Nanobody design against a RelE/ParE family toxin

The target is a type II toxin-antitoxin system RelE/ParE family toxin from a Microbacteriaceae bacterium, possibly one domain of it.

Target sequence: MLDSPEWTLEWSLKADRQIRKLDKSVVQRVLRKLEWLKQNPNPRELLTELKDNWAGCYRLRIQEYRVILEILEGTHTLLVLEVGHRKDIYSDQ

Starting nanobody (both chains are numbered sequentially): EVQLVESGGGLVQAGGSLRLSCVASGITVENRRLAWYRQPPGNERDWVATIAVAAIGYADSVKGRFTVSRDNAKNTLYLQMNSLEPEDTATYYCWDYVAAIWGQGTLVTVSS

Here is the predicted structure of the unmutated complex.
């Protein structure tokens, strides 16, 4: 039965620049966690919903690092908007 | 390639209204996560409103007075500003979360 194909990952230009600045081992851990998330039919159950300027977005925690993403139901896409250390992500607010 | 161009700013009396426009090129505004920010004179850029696929958010200071919307046919983001106060005086910028691009800004001056 075709009930929940794997989600597609897409990256904002900002998120792409941010991940390129991270240490290689951190990148590998972030990518591993995102791969795990893509395979869940209900990814928002594994995430924290955000408010204010991030309304409608979700946070994935990887140790001291955070991914902010939007869930695009219509295209079955997880859009990564930001990735970085928690101090850098929240300081942009 | 991606451009955002704001317009509609000007001088208005307190209590008045303005509608700001942000015309996009190189992207489609439909289903796009976009925002309005503002920078009061001598201050940092502050978040005003965000529109996304399934969510709209407003800063507390503008709730009930400002409305963000989009016109997909004109590829334009709007900010309707009602009941303007002198504290709303700022340069208003639109922001594309995906391309990480700002527009050039449009100045709104609210006189008392």
């Amino acid at each position: 039965m075709l009930d929940s194909p794997e989600w597609t990952l897409e990256w904002s230009l900002k998120a792409d620049r941010q991940i390129r600045k991270l240490d290689k081992s951190v990148v590998q851990r972030v990518l591993r966690k995102l791969e795990w998330l893509k395979q869940n039919p209900n990814p928002r159950e594994l995430l924290t919903e955000l408010k204010d300027n991030w309304a409608g977005c979700y946070r994935l925690r990887i140790q001291e690092y955070r991914v902010i993403l939007e869930i695009l139901e219509g295209t079955h896409t997880l859009l990564v908007l930001e990735v970085g250390h928690r101090k850098d992500i929240y300081s942009d607010q | 390639e991606v451009q955002l161009v704001e317009s509609g700013g000007g001088l208005v009396q307190a209590g008045g209204s303005l509608r700001l426009s942000c015309v996009a090129s190189g992207i489609t505004v439909e289903n796009r996560r976009l925002a309005w920010y503002r920078q009061p004179p001598g201050n940092e850029r502050d978040w005003v409103a965000t529109i996304a696929v399934a969510a709209i958010g407003y800063a507390d200071s503008v709730k009930g007075r400002f409305t963000v919307s989009r016109d997909n046919a004109k590829n334009t983001l709007y900010l309707q500003m009602n009941s303007l106060e002198p504290e709303d005086t700022a340069t208003y910028y639109c922001w594309d979360y995906v391309a990480a691009i700002w527009g050039q800004g449009t100045l709104v001056t609210v006189s008392s």

All structures and binding outcomes here are computed predictions, not measurements.

1. Problem: What happens when the starting nanobody receives p.Ala55Ser in CDR2 and p.Val98Ile in CDR3? Solution: The modelled interaction gets much weaker, and no reliable pose emerges. In the parent sequence, binder Ala55 rests against the target's own Ala55, while Val98 packs against target Ser12 and pairs backbone to backbone with Leu13. Serine adds polarity and isoleucine adds bulk, but their effects cannot be separated. Neither is kept.

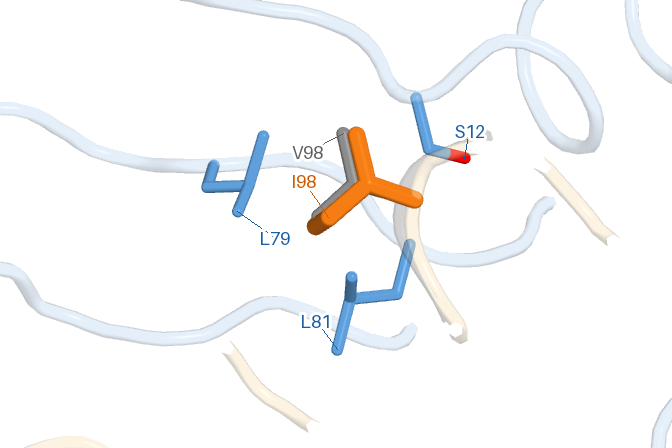
The p.Val98Ile mutation near target Ser12, Leu79 and Leu81, with the old side chain gray, the new one orange and target residues blue. In every panel, a dashed line is a polar contact in that particular model; the text follows the consensus of the predictions, so the two can differ.

2. Problem: How does the design respond to p.Tyr97Leu in CDR3? Solution: Predicted binding is far weaker, with no dependable placement on the target. Tyr97 hydrogen-bonds to the backbone of target Asn53 and lies against Trp54, both in a loop. Leucine is hydrophobic but has neither the hydroxyl nor the flat ring, which probably explains the loss. Tyrosine stays.

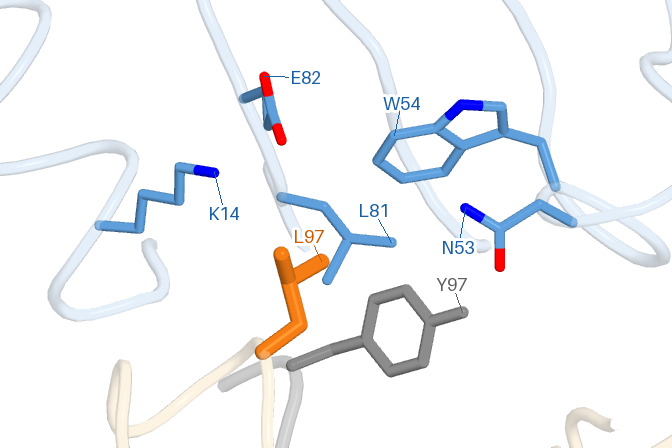
The p.Tyr97Leu mutation with target Asn53, Trp54 and Leu81.

3. Problem: What does p.Ala52Phe in CDR2 do? Solution: It greatly weakens the modelled interaction, leaving the binding position uncertain. Binder Ala52 only grazes Glu70, on a target strand. A light contact need not mean spare room, and a phenyl ring may crowd this spot. The parent sequence stands.

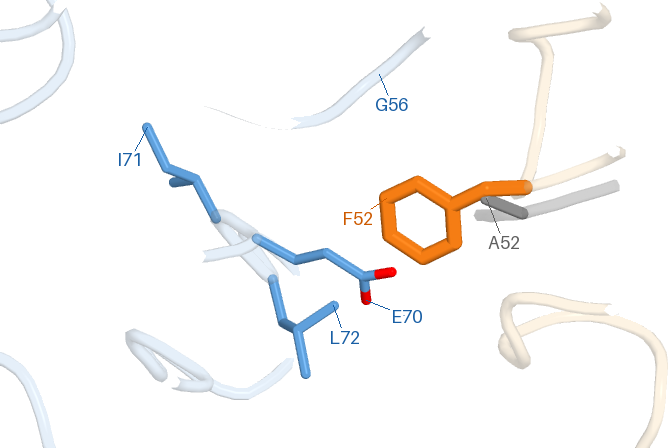
The p.Ala52Phe mutation with target Gly56, Glu70, Ile71 and Leu72.

4. Problem: And p.His at the same position, that is, p.Ala52His? Solution: The modelled interaction is again much weaker, and the mutation is dropped. Histidine could in principle hydrogen-bond to target Glu70, which alanine only brushes, yet no convincing complex forms. Since polar and nonpolar rings fare alike, size is the likelier obstacle.

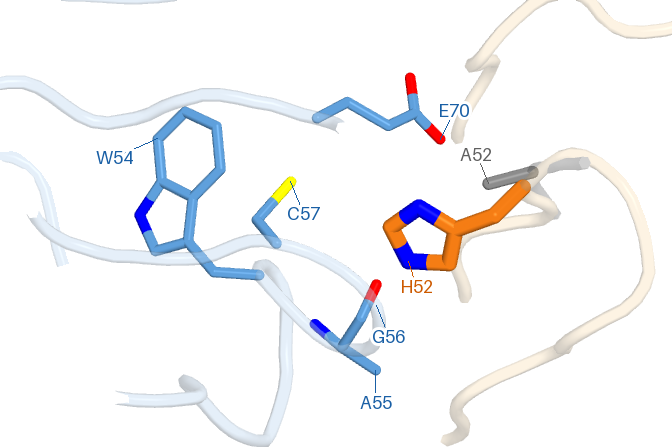
The p.Ala52His mutation, overlaid on the parent's pose, with target Trp54, Gly56 and Glu70.

5. Problem: What follows from p.Arg33Pro in CDR1? Solution: Modelled binding weakens sharply, and the nanobody has no trustworthy pose. Arg33 forms a salt bridge with target Glu70, hydrogen-bonds to the backbone of Asn53 and Ala55, and packs against Trp54, Cys57 and Glu70. It thus links the target's loop to its strand. Proline lacks the reach, charge and hydrogen-bond donors for this job, so arginine remains.

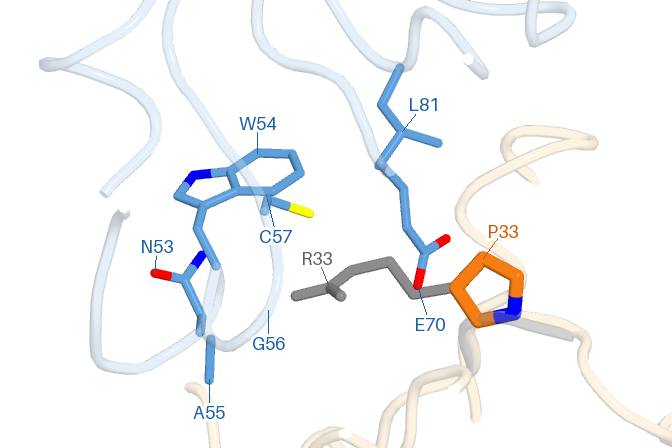
The p.Arg33Pro mutation, overlaid on the parent's pose, with target Asn53, Trp54, Ala55, Cys57 and Glu70.

6. Problem: How does p.Ala52Gly compare with the parent sequence? Solution: The modelled interaction gets stronger. Glycine, like alanine, hardly meets target Glu70, but neighbouring binder Val53 now packs against Glu70 and reaches it with a backbone hydrogen bond. Removing the methyl group may let CDR2 settle closer or bend differently, consistent with the poor showing of both rings here. This design becomes the parent sequence.

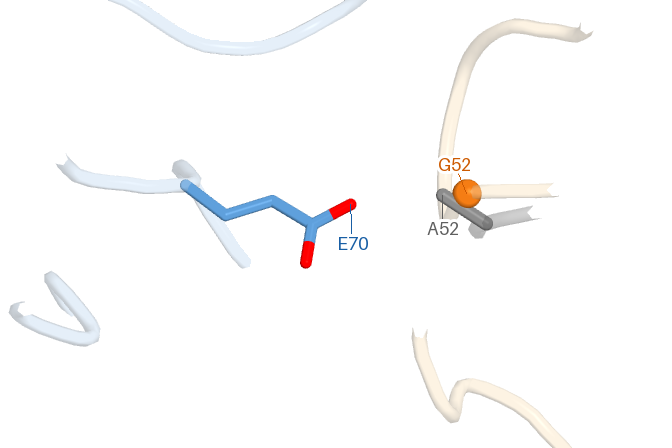
The p.Ala52Gly mutation beside target Glu70.

7. Problem: With Gly52 in place, what is the effect of p.Arg33Val? Solution: A far weaker interaction is predicted, without a settled pose. Valine avoids proline's backbone constraint, but it cannot replace arginine's salt bridge to target Glu70 or its hydrogen bonds to the loop. That points to the missing arginine side chain as the cause, and the parent sequence is retained.

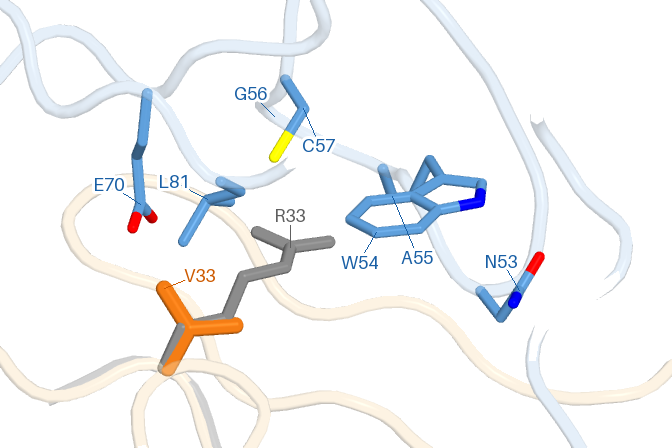
The p.Arg33Val mutation, overlaid on the parent's pose, with target Asn53, Ala55 and Glu70.

8. Problem: What comes of combining p.Arg33Trp with p.Val53Thr? Solution: The modelled interaction becomes much weaker, and no pose is credible. Tryptophan offers bulk but no positive charge for target Glu70. Threonine puts a hydroxyl where Val53 packs against Glu70 and Leu72. Losing arginine could be enough, judging by the earlier designs, so little can be concluded about threonine. Both mutations are discarded.

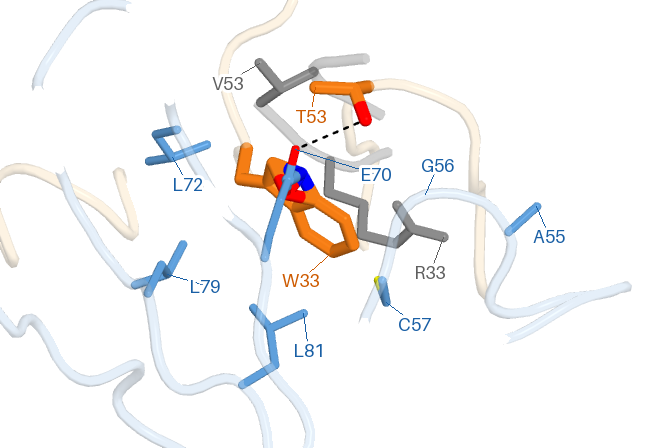
The p.Arg33Trp and p.Val53Thr mutations with target Cys57, Glu70 and Leu72.

9. Problem: How does p.Trp95Glu, at the base of CDR3, fare? Solution: Predicted binding is much weaker, and the complex is poorly defined. Binder Trp95 has no consistent contact with the target, so the contacts do not explain this. Its ring may support the nanobody's own loops in a way that charged glutamate cannot. Tryptophan is kept.

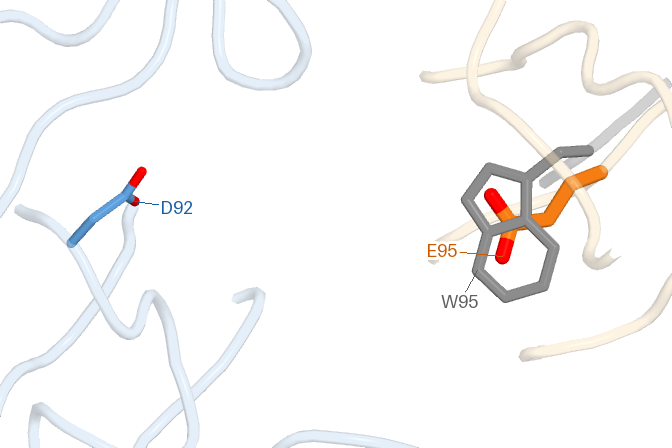
The p.Trp95Glu mutation, drawn with target Asp92.

10. Problem: What do p.Arg33Tyr and p.Val98Ser do together? Solution: They weaken the modelled interaction greatly, and no reliable arrangement is found. Tyrosine can donate a hydrogen bond but cannot form arginine's salt bridge with target Glu70. Serine offers less nonpolar surface than valine beside target Ser12. Its share of the loss is unknown, and neither mutation is adopted.

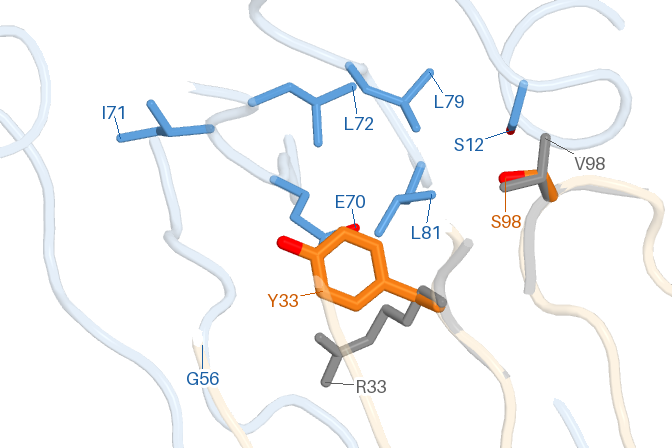
The p.Arg33Tyr and p.Val98Ser mutations, overlaid on the parent's pose, with target Ser12, Glu70 and Leu79.

11. Problem: What is the result of p.Val53Ala with p.Ala54Ser in CDR2? Solution: Together they strengthen the modelled interaction. Binder Ala53 keeps the backbone hydrogen bond to target Glu70 but gives up valine's packing against Glu70 and Leu72. Binder position 54 makes no lasting contact before or after. No new contact accounts for the gain, and neither mutation can be credited alone. Both enter the parent sequence.

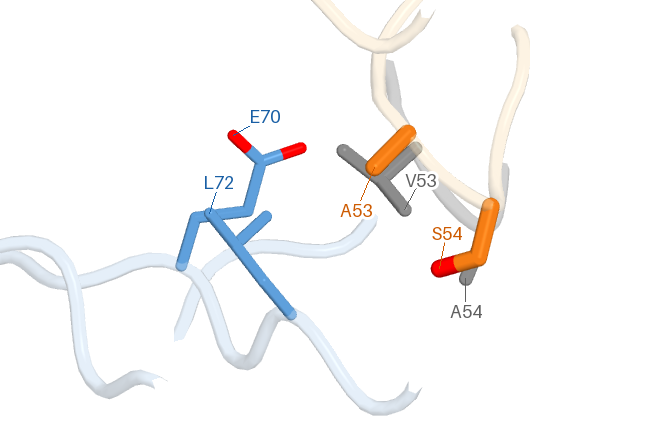
The p.Val53Ala and p.Ala54Ser mutations near target Glu70 and Leu72.

12. Problem: How does p.Tyr97Asp affect this parent sequence? Solution: The modelled interaction is far weaker. Aspartate only skims target Trp54 and Leu81, losing tyrosine's ring packing and its hydrogen bond to the Asn53 backbone. As with leucine, the missing reach and aromatic surface are likely causes, and a negative charge may also sit badly among these nonpolar groups. Tyr97 remains.

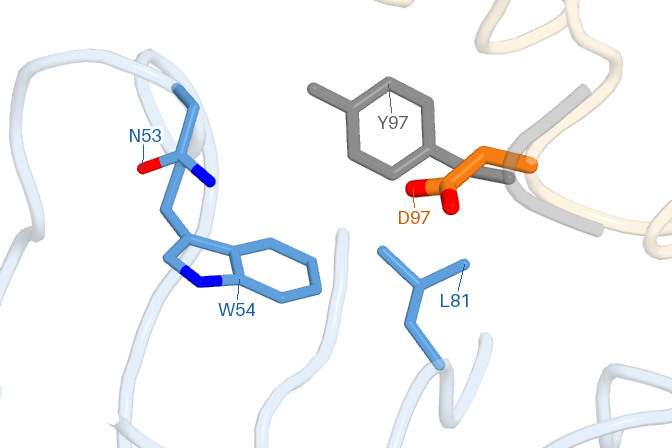
The p.Tyr97Asp mutation with target Asn53, Trp54 and Leu81.

13. Problem: What changes with p.Ala53Ile? Solution: Modelled binding gets weaker. Isoleucine retains the backbone hydrogen bond to target Glu70 and restores the packing against Glu70 and Leu72 that valine had. More contact is not always better: a branched side chain may strain the fit of CDR2, which would agree with the earlier gain when valine was replaced. The parent sequence keeps alanine.

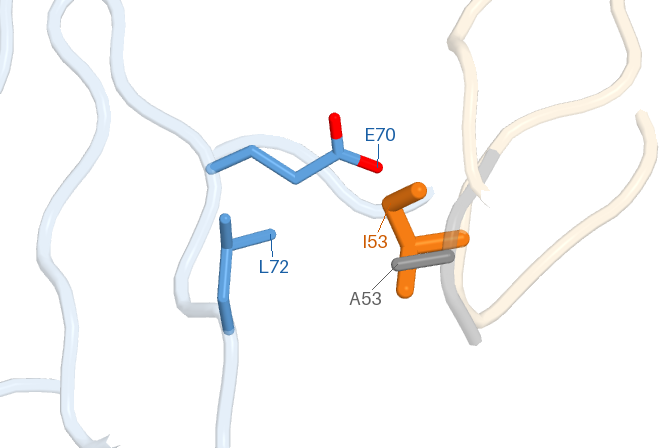
The p.Ala53Ile mutation beside target Glu70 and Leu72.

14. Problem: What does p.Thr50Asp in CDR2 bring? Solution: The interaction is predicted to be much weaker, with the pose left in doubt. Binder Thr50 makes only a glancing contact with target Asn53, too little to explain the loss. Aspartate might be repelled by nearby target Asp52, or pay a cost for burying its charge. The mutation is set aside.

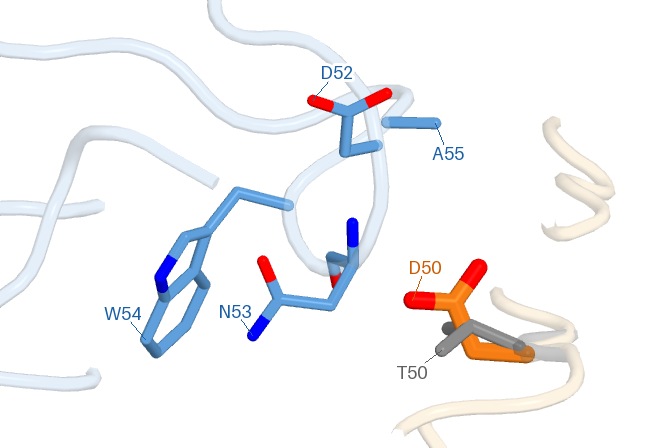
The p.Thr50Asp mutation, overlaid on the parent's pose, with target Asp52, Asn53 and Trp54.

15. Problem: How does the design fare with p.Val98Phe? Solution: A stronger modelled interaction results. Valine packs against target Ser12, whereas phenylalanine also reaches Trp11, Leu13 and Leu79. The backbone hydrogen bonding to Leu13 persists and extends to Lys14, in the same helix. The ring appears to cover a hydrophobic patch beyond valine's reach. Isoleucine and serine appeared here only alongside other mutations, so they offer no clean comparison. Phe98 joins the parent sequence.

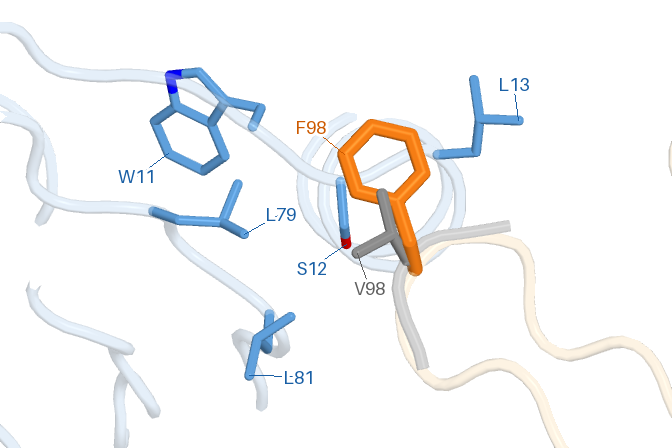
The p.Val98Phe mutation with target Trp11, Ser12, Leu13 and Leu79.

16. Problem: With Phe98 next door, what does p.Tyr97Ser do? Solution: The modelled interaction weakens greatly. Serine just brushes target Lys14 and loses tyrosine's contacts with Asn53 and Trp54. The hydrogen bond from binder framework Tyr37 to target Asn53 also disappears. A hydroxyl alone seems insufficient without the ring that positions it, and the parent sequence is unchanged.

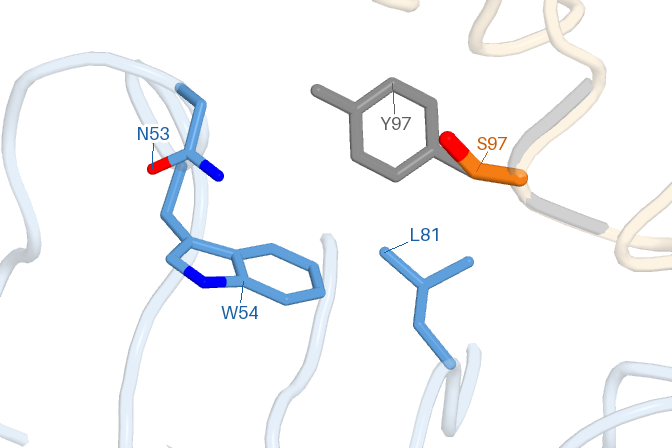
The p.Tyr97Ser mutation with target Asn53, Trp54 and Leu81.

The best design overall is design 15, carrying p.Ala52Gly, p.Val53Ala, p.Ala54Ser and p.Val98Phe. Its modelled interaction is far stronger than the starting nanobody's, and its interface is predicted with confidence.

Final sequence: EVQLVESGGGLVQAGGSLRLSCVASGITVENRRLAWYRQPPGNERDWVATIGASAIGYADSVKGRFTVSRDNAKNTLYLQMNSLEPEDTATYYCWDYFAAIWGQGTLVTVSS

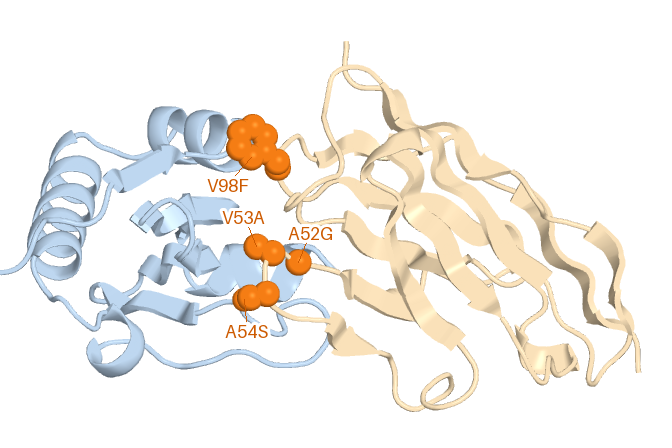
The whole final complex, with the target pale blue, the binder pale orange and the side chains that differ from the start as orange spheres.

For this target, the predictions favor arginine at binder position 33, bridging Glu70 and the loop from Asn53 to Cys57. They favor tyrosine at 97, packing against target Trp54 and hydrogen-bonding to the Asn53 backbone. Framework Tyr37 and Trp47 hold the same loop around target Asp52 and Asn53, though neither is varied here. At 98 they favor phenylalanine, covering target Trp11, Ser12, Leu13 and Leu79 while its backbone pairs with Leu13 and Lys14, and binder Ala100 also rests against Lys14.

In CDR2, the predictions favor small residues, with glycine at 52 and alanine at 53, whose backbone bonds to target Glu70. Ser54 comes along without evidence of its own benefit. They argue against replacing Arg33 or Tyr97, against rings at 52 or isoleucine at 53, and against acidic residues at 50 or 95, even though those two positions have little or no contact with the target.